# Minibinder variants against a Streptomyces MazG domain protein

The target is a MazG nucleotide pyrophosphohydrolase domain protein from Streptomyces.

Target sequence: MDQHSAHAPGPADRPAGRPAPRPDRDHDTWTTIDELHDWLEAETGIPPEQDLLLRMLKLSEEVGEVAQAVIGATGQNPRKGATHSWQDVEAELCDVIVTAMVALRTLTPDAATVFAGHVRRVAARPRTPLGP

Starting binder: SYSNLTKEELIEIIESLKKIIKVLEKIEKKHGNKFVKLVLEIAEKLLKTLSKILNDPDDPVVAAVVPIIETMKIIFDYVVKEYQ

Nothing here is measured: all structures and outcomes are computed predictions.

Mutant 1. D58N removes the charge from a binder loop residue that grazes target R79. With D58N on the binder, predicted binding is flat against the starting design, which remains the parent. N58 has no lasting partner, and the binder shifts, gaining contacts along helix 2 while its D56 lets go of target N77 and R79. These changes may offset each other.

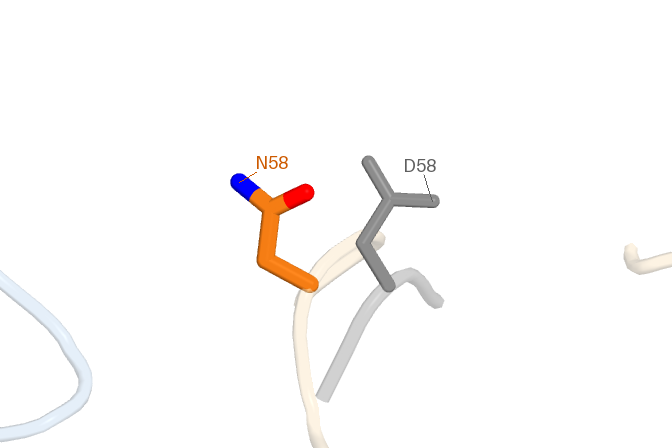
D58N, with the old binder overlaid on the new pose, the old side chain gray and the new one orange; target residues, blue in close-ups, are too distant to appear. Here and below, any dashes link polar atoms that lie close in one sampled model; the discussion ignores those that don't recur across predictions.

Mutant 2. D56W replaces a binder loop aspartate that hydrogen-bonds to target N77 and forms a salt bridge with R79. As a result, predicted affinity is neither gained nor lost, and the parent stays. In a shifted pose, W56 rests against target I71, so nonpolar contact may compensate for the lost polar links.

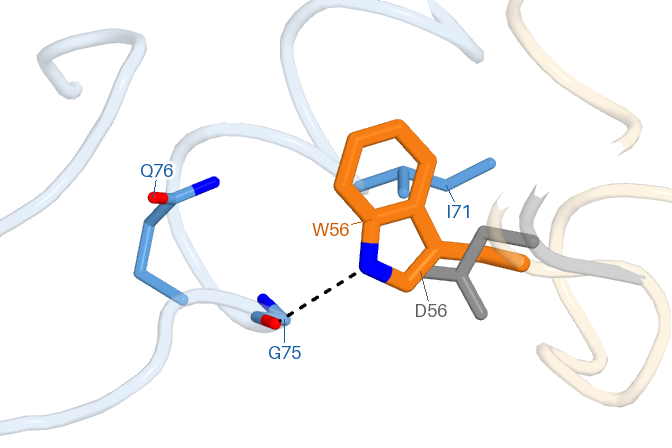
D56W near target I71, G75 and Q76, with the old binder overlaid on the new pose.

Mutant 3. K34N shortens a binder helix 2 residue that hydrogen-bonds to the backbone of target E43 and lies against T44. The substitution is predicted to improve binding, and this mutant becomes the parent. N34 bonds to the backbone of target T44 instead. A short amide may hold a backbone group at less cost in flexibility than a long lysine.

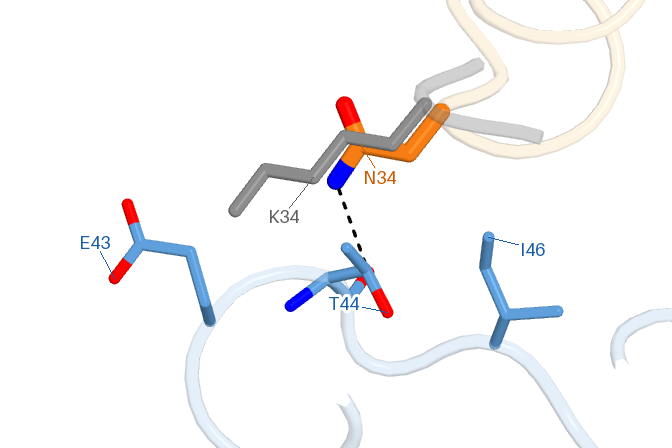
K34N with target E43, T44 and I46.

Mutant 4. P60S replaces the proline at the start of binder helix 3, which sits against target I71, Q76 and N77. It leaves the design a weaker predicted binder and is dropped. S60 hydrogen-bonds to target Q76, but binder D56 and D59 lose their bonds to target N77. The rigid ring probably both fills this site and positions the preceding loop.

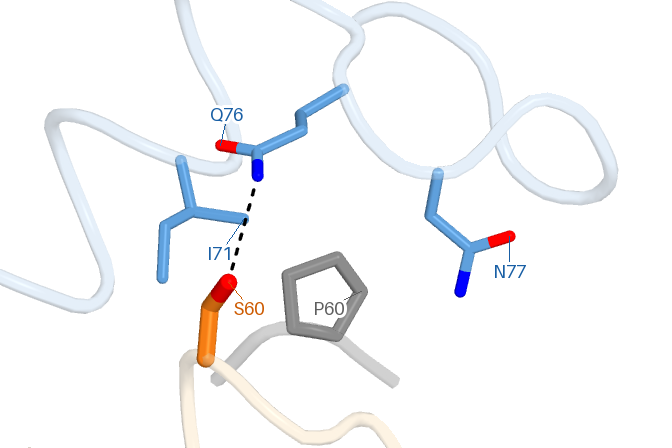
P60S with target I71, Q76 and N77.

Mutant 5. I68Q puts an amide in binder helix 3, where isoleucine touches target S60 and V63. Per the model, it probably boosts affinity by a large margin, and it is carried forward. Binder Q68 lies against target S60 and E61. Along the same helix, T71 gains contact with target L57 and S60, and binder Y78 bonds to target Q50, while binder M72 and F76 lose contacts. Glutamine plausibly suits this polar patch and lets the helix settle differently.

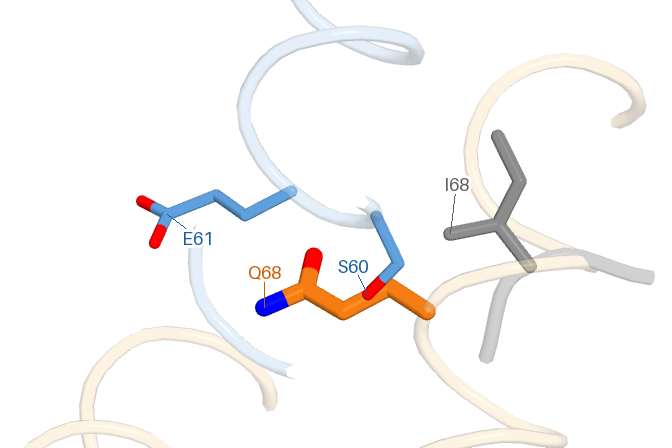
I68Q with target S60 and E61, the old binder overlaid on the new pose.

Mutant 6. K45R changes a binder helix 2 lysine that forms salt bridges with target E61 and E65. If the binder takes on K45R, its engagement is predicted to be enhanced, so this is the new parent. R45 keeps only the bridge to target E61. The guanidinium group may pair with that carboxylate in better geometry, though the contacts alone do not explain the gain.

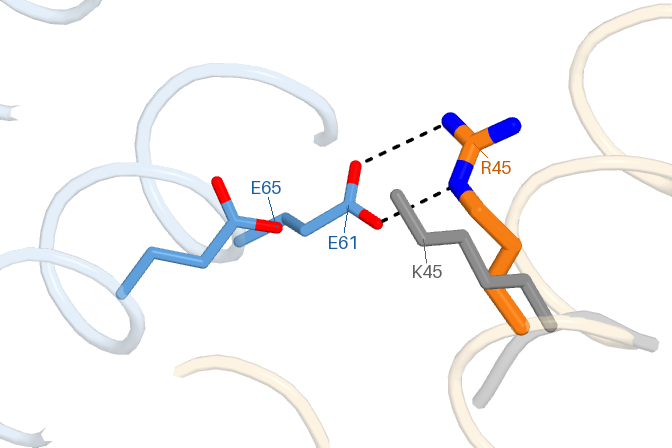
K45R with target E61 and E65.

Mutant 7. D58I/M72G alters the binder loop residue that brushes target R79 and a helix 3 methionine that leans on target L57. With this pair on the binder, predicted binding is down against the parent, which stays. I58 reaches target N77, but binder D59 loses target N77 and K80, and G72 hardly meets target L57. The disturbed loop, the missing methionine or glycine's low helix propensity could each be responsible.

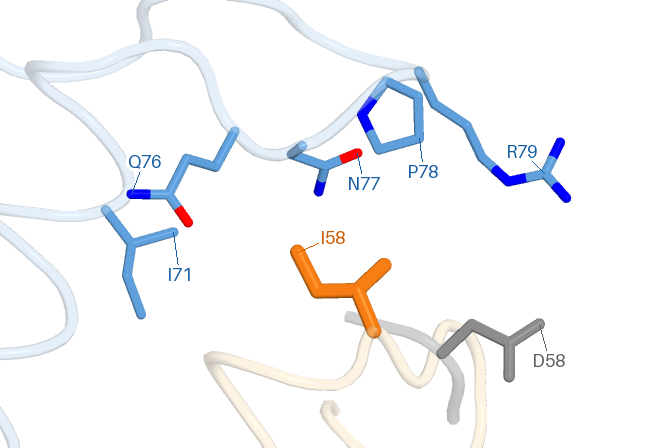
D58I with target I71, Q76, N77, P78 and R79.

Mutant 8. F35N replaces a binder helix 2 ring nestled among target I46, Q50, L53 and L54. As a result, a great deal of predicted affinity is lost, and the mutant is set aside. The model cannot place the binder reliably, so no new contacts can be read. A small polar amide probably cannot cover this largely hydrophobic patch.

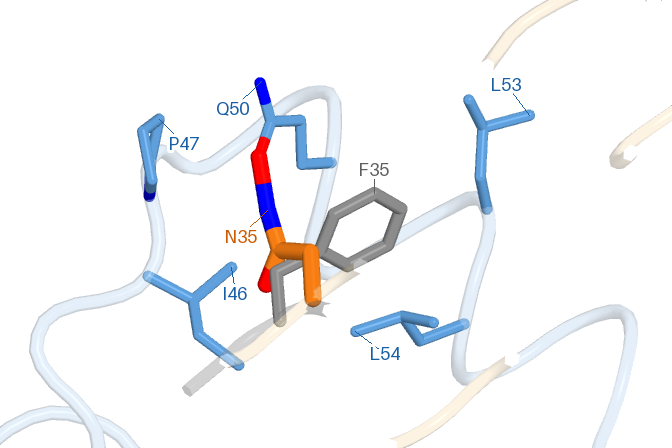
F35N with target I46, P47, Q50, L53 and L54.

Mutant 9. R45H/P60E changes the binder arginine paired with target E61 and the proline against target I71, Q76 and N77. The pair sharply weakens predicted binding and is not kept. H45 hydrogen-bonds to target E61 in place of the salt bridge, E60 only skims target I71 and Q76, and the binder loop loses its bonds to target N77. That loss echoes P60S, but neither substitution is isolated here.

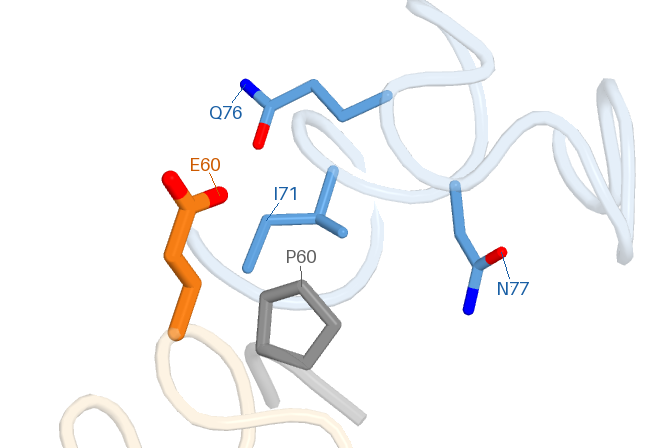
P60E with target I71, Q76 and N77.

Mutant 10. Y2K changes a loop residue near the binder's N-terminus that has no persistent contact with the target. It leaves the design an equally good binder in the prediction, and the parent stands. K2 also finds no partner, as expected for a position outside the interface.

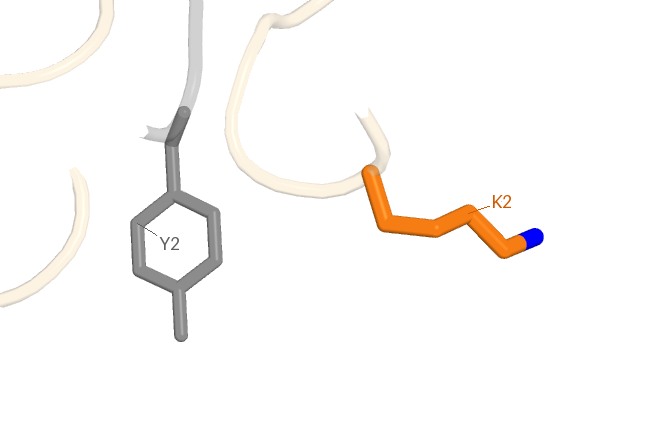
Y2K, with the old binder overlaid on the new pose and no target residue near enough to draw.

Mutant 11. T49S removes a methyl group from a binder helix 2 residue that just reaches target Q68. Per the model, it probably does not alter affinity, and the parent keeps T49. Serine makes no stable contact, which suggests that the original one contributes little.

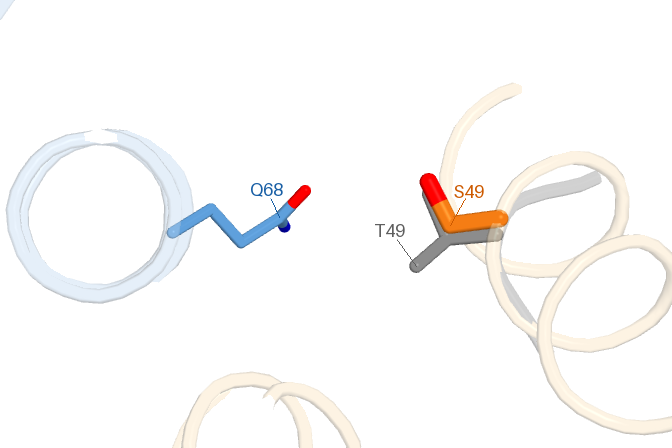
T49S with target Q68.

Mutant 12. F35Y adds a hydroxyl to the binder ring lying among target I46, Q50, L53 and L54. If the binder takes on F35Y, its modelled engagement will likely be impaired, so F35 stays. Y35 retains the other neighbours but loses target L53. The hydroxyl may keep the ring from seating fully, and together with F35N this suggests that the site favors a large, wholly nonpolar side chain.

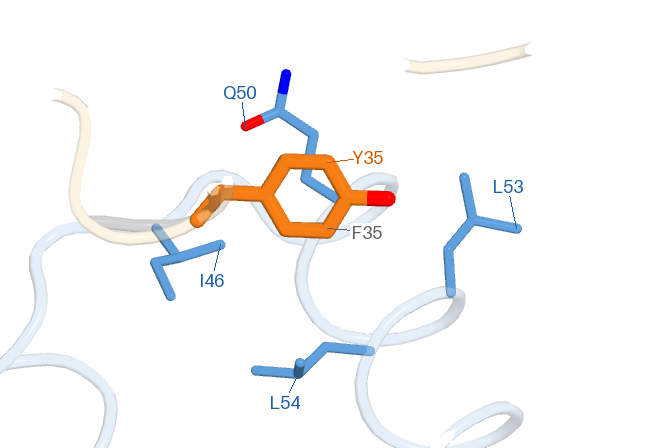
F35Y with target I46, Q50, L53 and L54.

Mutant 13. F35S/P60H replaces both the binder ring on the patch around target L53 and L54 and the proline beside target I71, Q76 and N77. With these on the binder, predicted binding is far down against the parent, which is retained. No dependable bound arrangement emerges. Both ends of the interface are probably weakened, although each substitution's share is unknown.

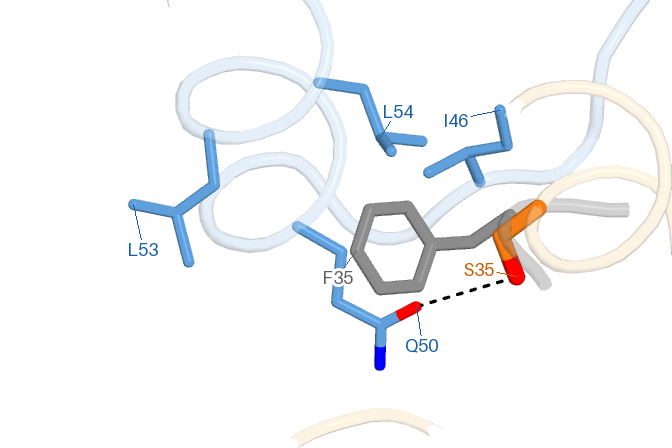
F35S with target I46, Q50, L53 and L54.

Mutant 14. I75R brings a charge into binder helix 3, where isoleucine rests on target L53 and L57. As a result, much of the predicted affinity is lost, and the mutant is discarded. The binder's placement becomes too uncertain to assign contacts. A long, charged side chain is probably hard to bury against these leucines.

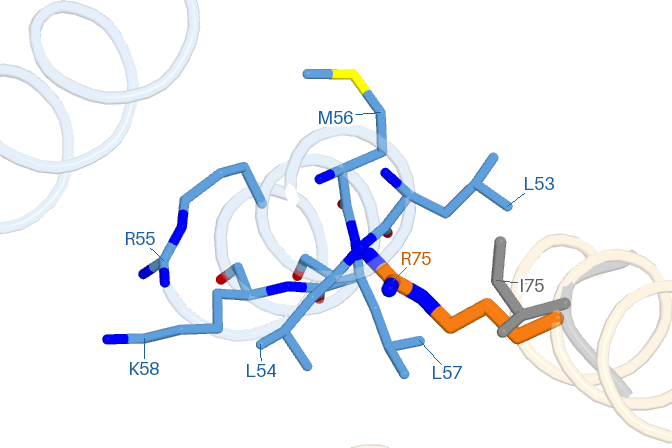
I75R overlaid on the parent's pose, with target L53 through K58.

Mutant 15. V61N puts a polar group early in binder helix 3, where valine contacts target Q68 and I71. It weakens predicted binding and is not carried forward. N61 still meets target Q68 but loses I71, and binder D59 parts from target N77 and K80. Nonpolar contact with target I71 seems to help keep the neighbouring binder loop in place.

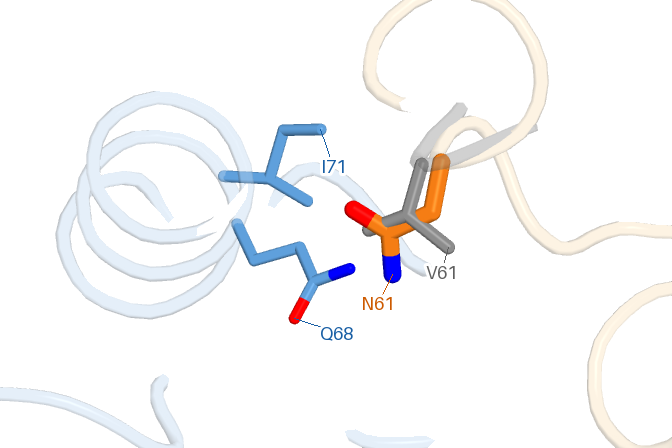
V61N with target Q68 and I71.

Mutant 16. Q68K makes binder position 68 positive, where the helix 3 glutamine lies against target E61. It leaves the design a much weaker predicted binder, and the parent is unchanged. K68 does form a salt bridge with target E61, but binder V39 and I75 both come off target L57. The new ion pair apparently cannot repay the lost hydrophobic packing.

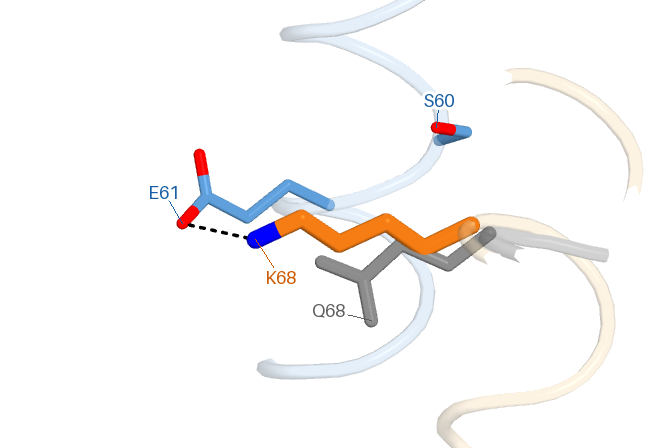
Q68K with target S60 and E61.

Mutant 17. I42L/I75V reshapes a binder helix 2 residue touching target L57 and trims a helix 3 residue touching target L53 and L57. Per the model, the pair probably boosts affinity, and it joins the parent. Both positions keep their contacts, and L42 adds target K58. Binder Q68 now meets target S60, binder T71 reaches target M56, and binder Y78 hydrogen-bonds to target E49. Helix 3 may fit more closely, but neither substitution can be credited alone.

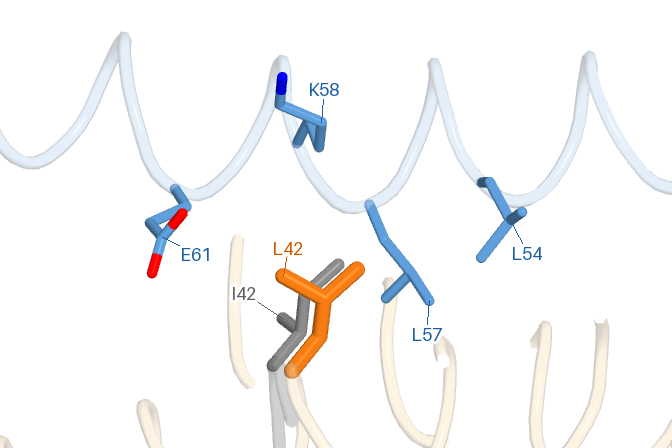
I42L with target L54, L57, K58 and E61.

Mutant 18. Y83F removes the hydroxyl from a tyrosine at the end of binder helix 3 that hydrogen-bonds to target Q50. If the binder takes on Y83F, its engagement is expected to be preserved, and with no gain the parent stays. F83 only brushes target Q50, and binder Y78 also loses its bond there. These hydrogen bonds seem to add little, perhaps because water can replace them.

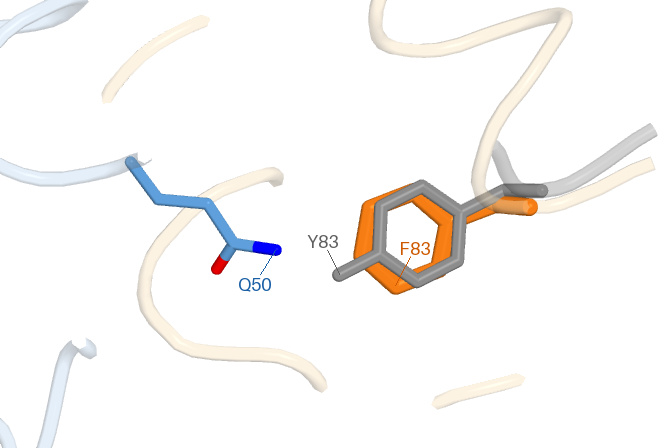
Y83F with target Q50.

The best design of the series is mutant 17, which carries K34N/I42L/K45R/I68Q/I75V. It is predicted to bind far better than the start, and its interface is modelled with confidence.

Final binder: SYSNLTKEELIEIIESLKKIIKVLEKIEKKHGNNFVKLVLELAERLLKTLSKILNDPDDPVVAAVVPQIETMKIVFDYVVKEYQ

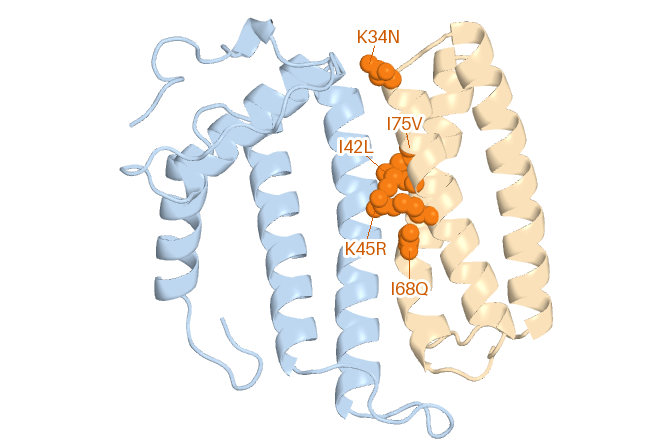
The final complex, with the target pale blue, the binder pale orange and the side chains that differ from the start as orange spheres.

The predictions favor a binder that covers the target's hydrophobic patch of I46, L53, L54 and L57 with nonpolar side chains. Binder F35, L38, V39 and L42 do this from helix 2, and M72 and V75 from helix 3. Phenylalanine is the best residue tried at 35, and leucine at 42 with valine at 75 outperforms a pair of isoleucines. Beside target S60 and E61, the model prefers neutral, polar glutamine at binder position 68, with arginine at 45 supplying the salt bridge.

At one end of the interface, the predictions favor a short amide at binder position 34, bonded to the backbone of target T44. At the other, they favor binder P60 and V61 against target I71, with binder D59 held near target N77 and K80. The single substitutions tried at binder positions 2, 49, 56, 58 and 83 make little difference.

The changes to avoid on the binder, by these predictions, are polar groups at 35 or 61, arginine at 75, loss of the proline at 60, and lysine at 68, even though it faces an acidic residue. Glycine at 72 is also suspect, but it appears only alongside another substitution.